# Nanobody variants against a DUF4440 domain-containing protein

The target was a DUF4440 domain-containing protein from Chloroflexota: MNHSLEEIVHAEKQFQQAMVNNDVQALARLIHDDLVFIDVEGNVQGKRDDIESHASGAVVQTAVEFVEEPVMQLYGESAIVAVKAHVKVRLQGKPLEAFCRYLRVWLFQDERWQIISGTVRIIS

The starting binder was a nanobody of 124 residues: EVQLVESGGGVVQPGRSLRLSCAASGFTLSDYNMNWVRQAPGKGLEWIGNILYDGGTQYNPSLKSLVTISRDDSTNTLYLQMNSLRAEDTAIYYCARSARGSAGTGLFFAFDYWGKGTLVTVSS

Computed backbone of the complex, before any changes:
Amino acid sequence: MNHSLEEIVHAEKQFQQAMVNNDVQALARLIHDDLVFIDVEGNVQGKRDDIESHASGAVVQTAVEFVEEPVMQLYGESAIVAVKAHVKVRLQGKPLEAFCRYLRVWLFQDERWQIISGTVRIIS
Amino acid sequence: EVQLVESGGGVVQPGRSLRLSCAASGFTLSDYNMNWVRQAPGKGLEWIGNILYDGGTQYNPSLKSLVTISRDDSTNTLYLQMNSLRAEDTAIYYCARSARGSAGTGLFFAFDYWGKGTLVTVSS
């Protein structure tokens, strides 16, 4: 199957919009059921944990802005994205922001791109 | 009932050191990852760092050389040591407990309990 980087750019934009809008249904479509994600504290998280964090409203992401050109690489049915972002959230009504570097692995499966793995690190 | 009470703030001269305390009740500190955050006047919250349940620490890289987080399990108290204080360190300082099932692919902080904060003013 032939894929282009434009497909990954589109998938990343959809994910960005889903995060900022707290669109749990869109996130559920963009995240693979077998997700393995390592959070800032080193915990291994799955899709259920990820979706529940958004659905509870305990964390509301208000902005995600890429602060550099992302690295994007295609490998067959997979893509690797690394990006530095300025992230703004609201935690129980209090705004918080940080610069983070994300690594995301996308898999093309079931006629769509889905995040299957990743991690995040607070930058400097 | 879970409570977090910060103390040790006040007016301090530039170049001095200050240690803040966070007294925890209603839970055991070493069962959770614990965080320090601050809010300078007119700014959003800035994450300072954490101490993980196993004693490991992580710091905001921009502050790493200036701060140390520790805890005393016998008194259930979290500490923030700050050195070489500057005017830009003027802020309200909060301790916060990491929520279980913390943030997924688009999120990185989830705190379920916060203190009311303690004000640090660095003034010449």
């Amino acid at each position: 199957m032939n894929h282009s980087l434009e497909e990954i750019v589109h998938a990343e934009k959809q994910f960005q919009q889903a995060m900022v809008n707290n669109d749990v249904q869109a996130l559920a479509r963009l995240i693979h059921d077998d997700l393995v994600f390592i959070d800032v504290e080193g915990n291994v998280q799955g899709k259920r944990d990820d979706i529940e964090s958004h659905a509870s409203g305990a964390v509301v992401q208000t902005a995600v802005e890429f602060v550099e050109e992302p690295v994007m690489q295609l490998y067959g049915e997979s893509a690797i994205v690394a990006v530095k972002a300025h992230v703004k959230v609201r935690l129980q009504g209090k705004p918080l922001e940080a610069f983070c570097r994300y690594l995301r692995v996308w898999l093309f499966q079931d006629e769509r791109w889905q995040i299957i793995s990743g991690t995040v690190r607070i930058i400097s | 009932e879970v409570q977090l009470v910060e103390s040790g703030g006040g007016v301090v001269q530039p170049g001095r050191s200050l240690r803040l305390s966070c007294a925890a009740s209603g839970f055991t500190l070493s069962d959770y990852n614990m965080n320090w955050v601050r809010q300078a006047p007119g700014k959003g919250l800035e994450w300072i760092g954490n101490i993980l349940y196993d004693g490991g620490t992580q710091y905001n890289p921009s502050l790493k050389s200036l701060v140390t987080i520790s805890r005393d399990d016998s008194t259930n108290t979290l500490y923030l040591q700050m050195n070489s204080l500057r005017a830009e360190d003027t802020a309200i300082y909060y301790c916060a407990r990491s929520a279980r099932g913390s943030a997924g692919t688009g999120l990185f902080f989830a705190f379920d309990y916060w203190g009311k904060g303690t004000l640090v003013t660095v003034s010449s």

The site spanned helices, strands and loops of the target, mixing hydrophobic residues such as F37, V89 and I122 with the acidic D39, E41 and D50. The nanobody engaged it mainly through its third complementarity-determining region (CDR3), supported by the other two and by the framework. Residues are numbered sequentially along each chain. All structures and binding effects described here were computed, and none was measured.

## 1. S98D + T105D

Two CDR3 residues became aspartate. S98 had hydrogen-bonded to target E41, while T105 had rested against target L35 and F37 and hydrogen-bonded to D50. The pair was predicted to impair binding severely, and the start remained the running best. No reliable pose emerged. Repulsion from the target's carboxylates was a plausible cause, although neither swap was tested alone.

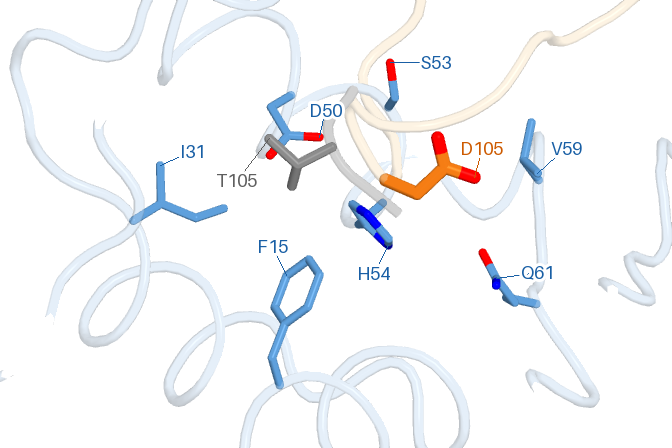
T105D, overlaid on the earlier design's pose, with the old side chain in gray, the new one in orange and target residues including D50, S53 and H54 in blue. The close-ups each come from a single predicted structure, whose polar contacts are dashed; the text follows the consensus of the predictions, so the two can differ.

## 2. N33Y + G104L

In CDR1, N33 had hydrogen-bonded to target E41; in CDR3, G104 had only grazed target F37, D50 and S53. With both enlarged, the modelled interaction became much weaker, and the pair was dropped. The variant could not be placed with confidence, so crowding at either position remained a conjecture.

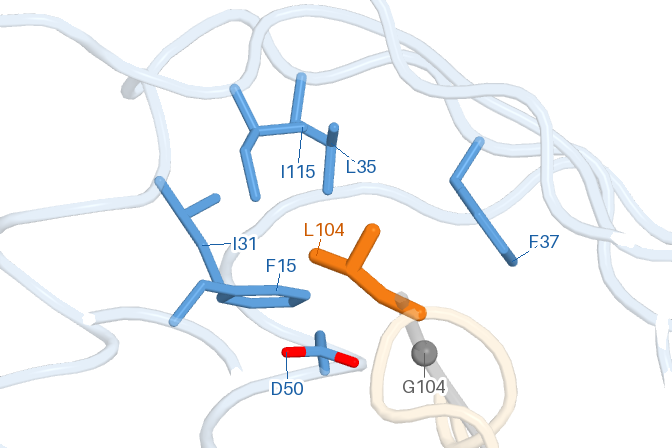
G104L with target F15, L35, F37 and D50.

## 3. F108Y

This swap added a hydroxyl to CDR3 residue F108, which had lain against target V87, V89, L96, A98, C100 and I122. Predicted binding was essentially unchanged, and phenylalanine stayed. The tyrosine lay instead against target H54 and V59, hydrogen-bonding to H54, and the backbone of binder A103 gained a bond to target S53. These contacts may have offset the loss of the hydrophobic patch.

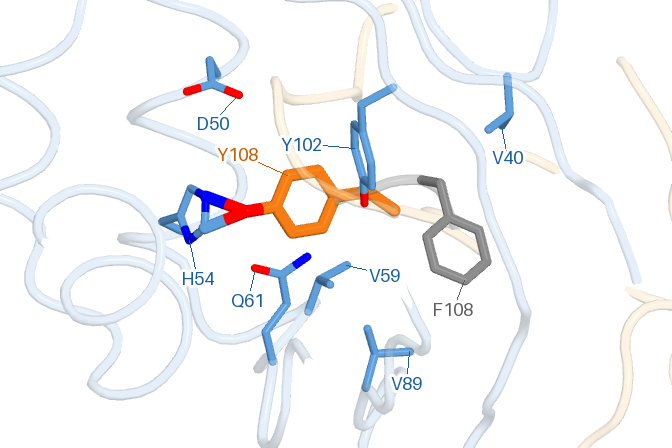
F108Y with target H54, V59, Q61 and V89.

## 4. G104W

Tryptophan replaced binder G104, which had made only glancing contact with target F37, D50 and S53. The variant was predicted to bind more weakly and was set aside. Its pose was too uncertain for contacts to explain the result, though the loop may have needed glycine's small size or backbone freedom.

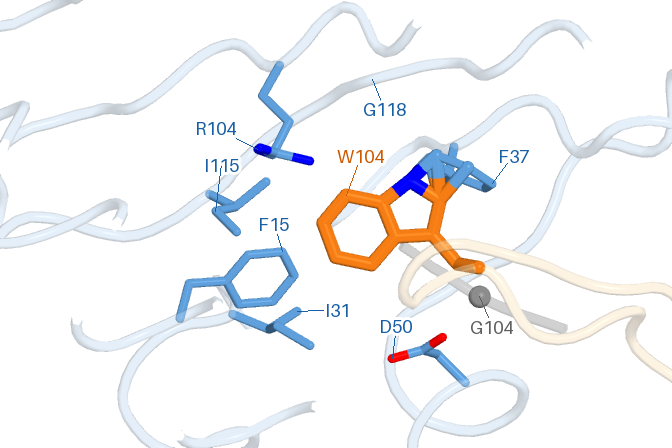
G104W with target F15, F37, D50 and I115.

## 5. T105M

Binder T105, which had touched target L35, F37 and D50, became methionine. The swap was predicted to improve binding and entered the running best. Methionine gave up the side-chain hydrogen bond to D50, kept the backbone bond and earlier packing, and also reached target F15, I31 and I115. Its long, flexible side chain probably filled a hydrophobic pocket more completely.

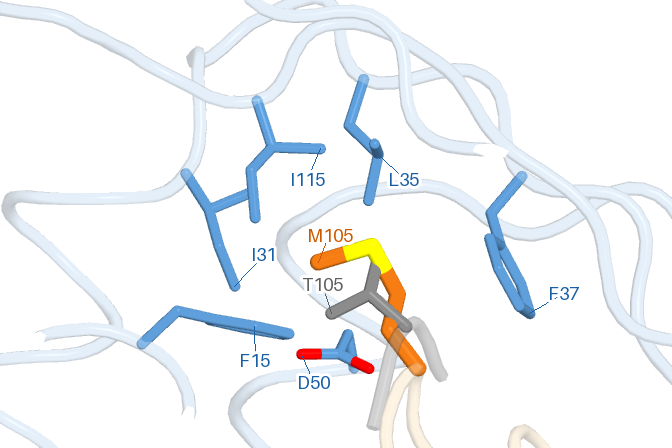
T105M with target F15, I31, L35, F37, D50 and I115.

## 6. G101K + S102G

In CDR3, G101 had brushed target Q45, and the backbone of S102 had hydrogen-bonded to target S53. The double variant was predicted to bind much more tightly, and both swaps were carried forward. K101 formed a salt bridge with target E52, while G102 made only faint contacts. The backbones of binder A103, G104 and M105 gained hydrogen bonds to target Q45, S53 and H54, respectively, although binder F109 lost contact with target I122. Charge pairing and a more pliable loop could both have helped, but their shares were not separated.

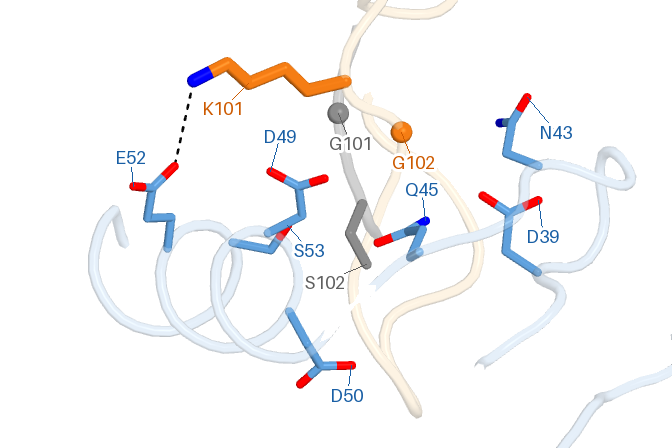
G101K + S102G with target D39, Q45, E52 and S53.

## 7. F108I

Isoleucine replaced binder F108, whose ring had contacted target V87, V89, A98, C100 and I122. The modelled interaction got stronger, making this the running best. I108 kept all those partners except A98. Binder F109 regained target I122, and the A103 backbone bonded to target D39, while G104 lost its bond to target S53. A smaller, still nonpolar side chain may have held the patch while letting its neighbours settle.

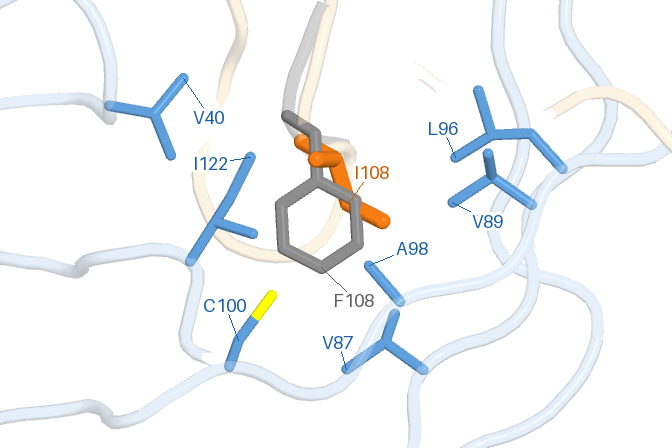
F108I with target V87, V89, A98, C100 and I122.

## 8. F109T

The next CDR3 residue, F109, had nestled against target V40, L96 and I122. Threonine here was predicted to impair binding greatly and was not retained. It touched target E41 instead. Despite some new contacts elsewhere, binder K101 and A103 lost backbone bonds to target Q45, as did M105 to target H54. The large nonpolar ring had probably both covered the hydrophobic surface and steadied the loop.

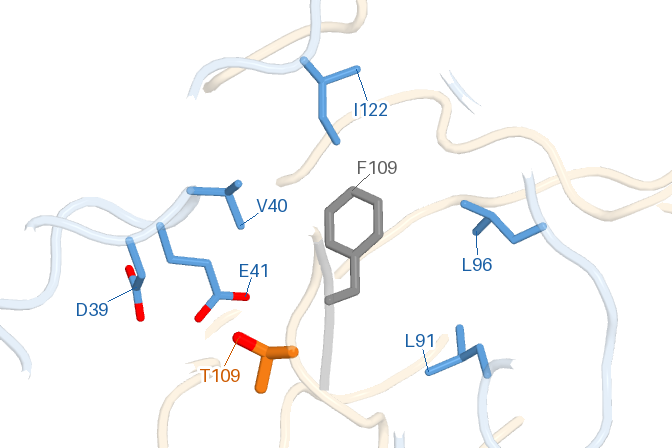
F109T with target V40, E41, L96 and I122.

## 9. G104L

Leucine was now introduced alone at binder G104, which had lightly touched target F37, Q45, D50, S53 and H54. The modelled interaction weakened sharply, so glycine stayed. Leucine packed against D50, S53 and H54, but binder K101 and A103 lost their backbone bonds to target Q45, and M105 lost its packing against D50. The added bulk appeared to displace the loop.

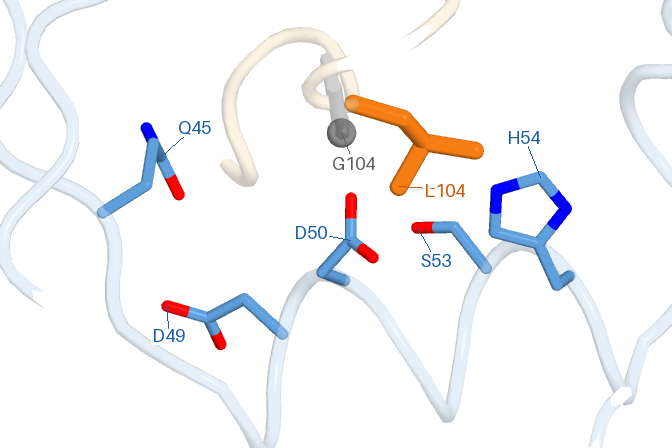
G104L with target Q45, D50, S53 and H54.

## 10. A103S + G104A

This round added a hydroxyl to binder A103, whose backbone had bonded to target D39 and Q45, and a methyl group to G104, which had skimmed the surface around target D50. The variant was predicted to bind more weakly and was discarded. A104 contacted D50, but S103 kept only the D39 bond, and binder I108 lost target I122. Even small additions may have disturbed the loop, though either swap could have been responsible.

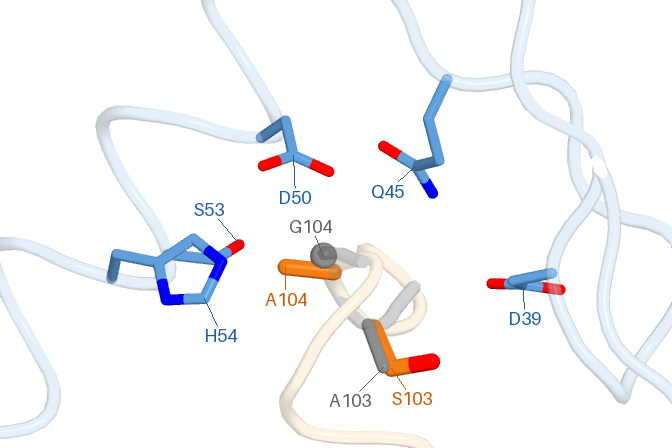
A103S + G104A with target D39, Q45, D50 and S53.

## 11. M105V + L107G

Two CDR3 side chains were cut back: M105, from the pocket around target F15, I31 and I115, and L107, from against target S53, H54, V59 and V60. Together the swaps were predicted to impair binding severely, and neither was kept. Valine reached the same pocket residues but lacked the backbone bond to H54. G107 exchanged leucine's packing for a backbone bond to target Y102, and the loop's bonds to target D39 and Q45 disappeared. Lost packing and a shifted backbone were likely causes, which this round could not assign to either swap.

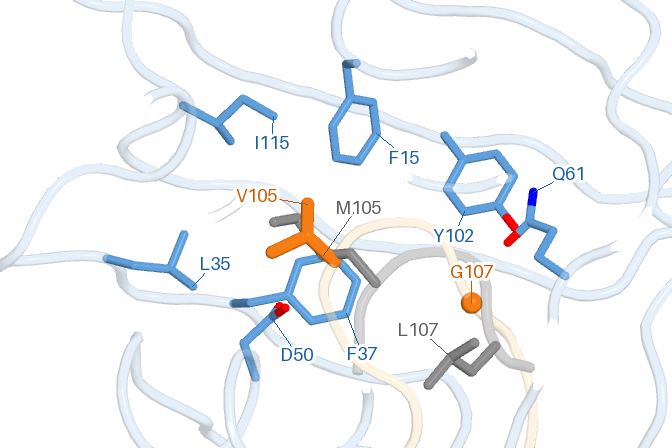
M105V + L107G with target F15, F37, D50, Y102 and I115.

## 12. L107G

Binder L107, which had covered target S53, H54, V59 and V60, became glycine with M105 left in place. The modelled interaction got weaker, and the running best stood. Glycine scarcely reached target V59 and V89, and binder A103 and M105 lost backbone bonds to target D39, Q45 and H54. Leucine therefore seemed to brace the loop. The greater loss in round 11 suggested that M105V had carried an additional cost.

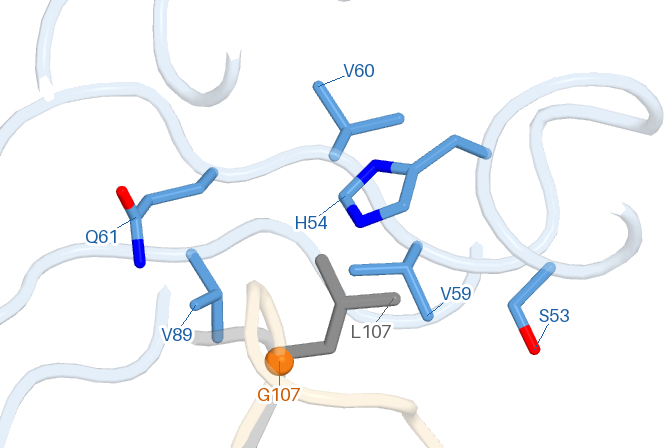
L107G with target S53, H54, V59, V60 and V89.

## 13. G102R

Arginine replaced binder G102, previously in faint contact with target D39, N43, Q45 and S53. The variant was predicted to bind far more weakly and was not pursued. Arginine lay against N43 and Q45 without forming a salt bridge, while binder K101, A103 and M105 each lost a backbone bond to the target. Accommodating the long side chain probably distorted the loop.

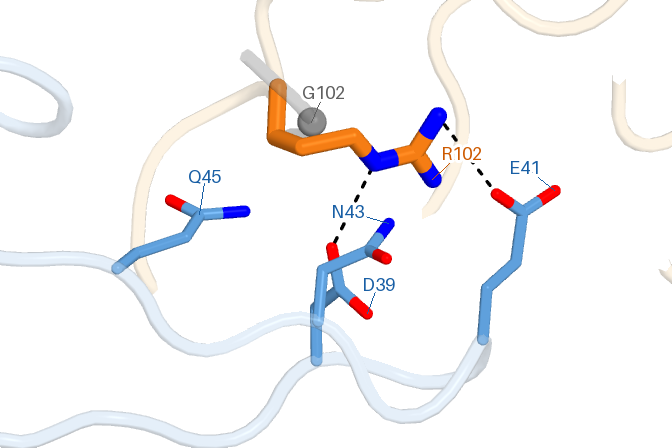
G102R with target D39, E41, N43 and Q45.

## 14. A103V + F109L

Binder A103 had bonded through its backbone to target D39 and Q45, and F109 had contacted target V40, L96 and I122. With valine and leucine in their places, the modelled interaction became much weaker, leaving the running best unchanged. V103 touched D39 but made neither bond, and L109 retained only I122. Crowding at 103 and reduced coverage at 109 were both plausible, and the paired swaps could not distinguish them.

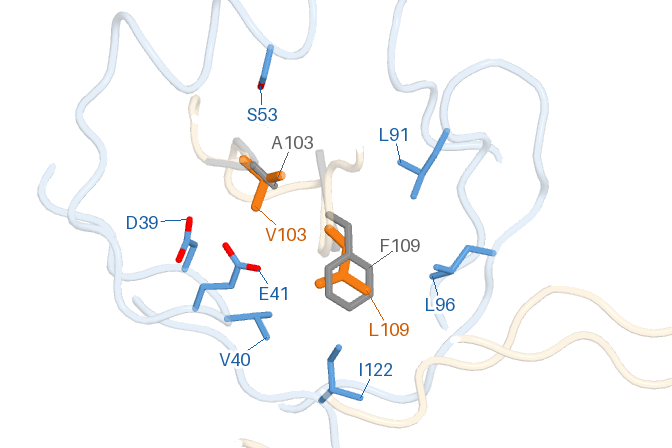
A103V + F109L with target D39, V40, L96 and I122.

## 15. A103Q

Glutamine replaced binder A103, the backbone partner of target D39 and Q45. This swap was predicted to impair binding greatly and was rejected. Q103 kept the D39 bond and added one to target E41, but no longer bonded to Q45. Binder L107, I108 and F109 also lost contact with target V60, V89 and V40, respectively. The new hydrogen bond apparently could not repay the disturbed hydrophobic packing.

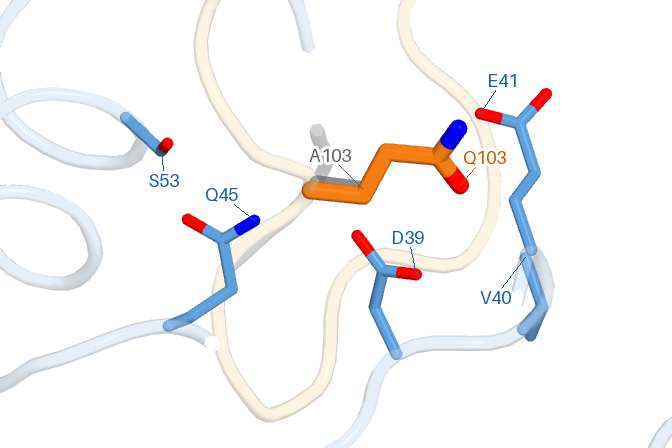
A103Q with target D39, V40, E41 and Q45.

## The best design and the target's preferences

The best design carried G101K + S102G + T105M + F108I and was predicted, with a confidently modelled interface, to bind much more tightly than the start: EVQLVESGGGVVQPGRSLRLSCAASGFTLSDYNMNWVRQAPGKGLEWIGNILYDGGTQYNPSLKSLVTISRDDSTNTLYLQMNSLRAEDTAIYYCARSARKGAGMGLIFAFDYWGKGTLVTVSS

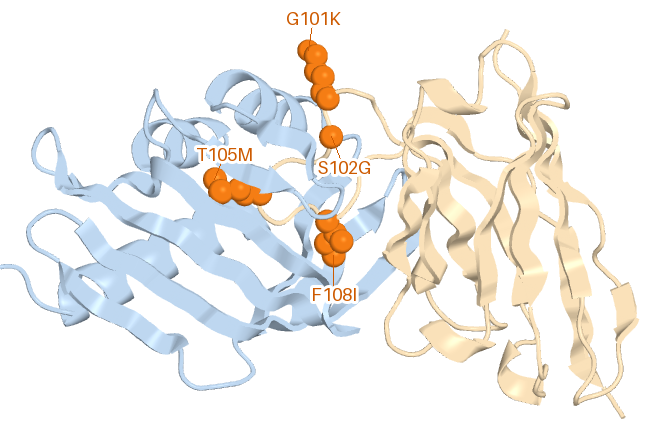
The final complex, with the target in pale blue, the binder in pale orange and side chains that differ from the start as orange spheres.

The predictions favoured a CDR3 anchored by nonpolar side chains: methionine at 105 in the pocket around target F15, I31 and I115; leucine at 107 against target H54 and V59; isoleucine at 108 against target V87 and V89; and phenylalanine at 109 across target V40, L96 and I122. Around this core, binder N33 and S98 hydrogen-bonded to target E41, and F111 and W114 engaged target L91 and Q92, although none of these four was varied alone.

Just before the anchors, the predictions favoured lysine at 101, paired with target E52, followed by a compact glycine, alanine and glycine that probably let the backbone approach its hydrogen-bonding partners. They argued against bulk at binder positions 102 to 104, against trimming the side chains at 107 and 109, and against placing aspartates together beside target E41 and D50.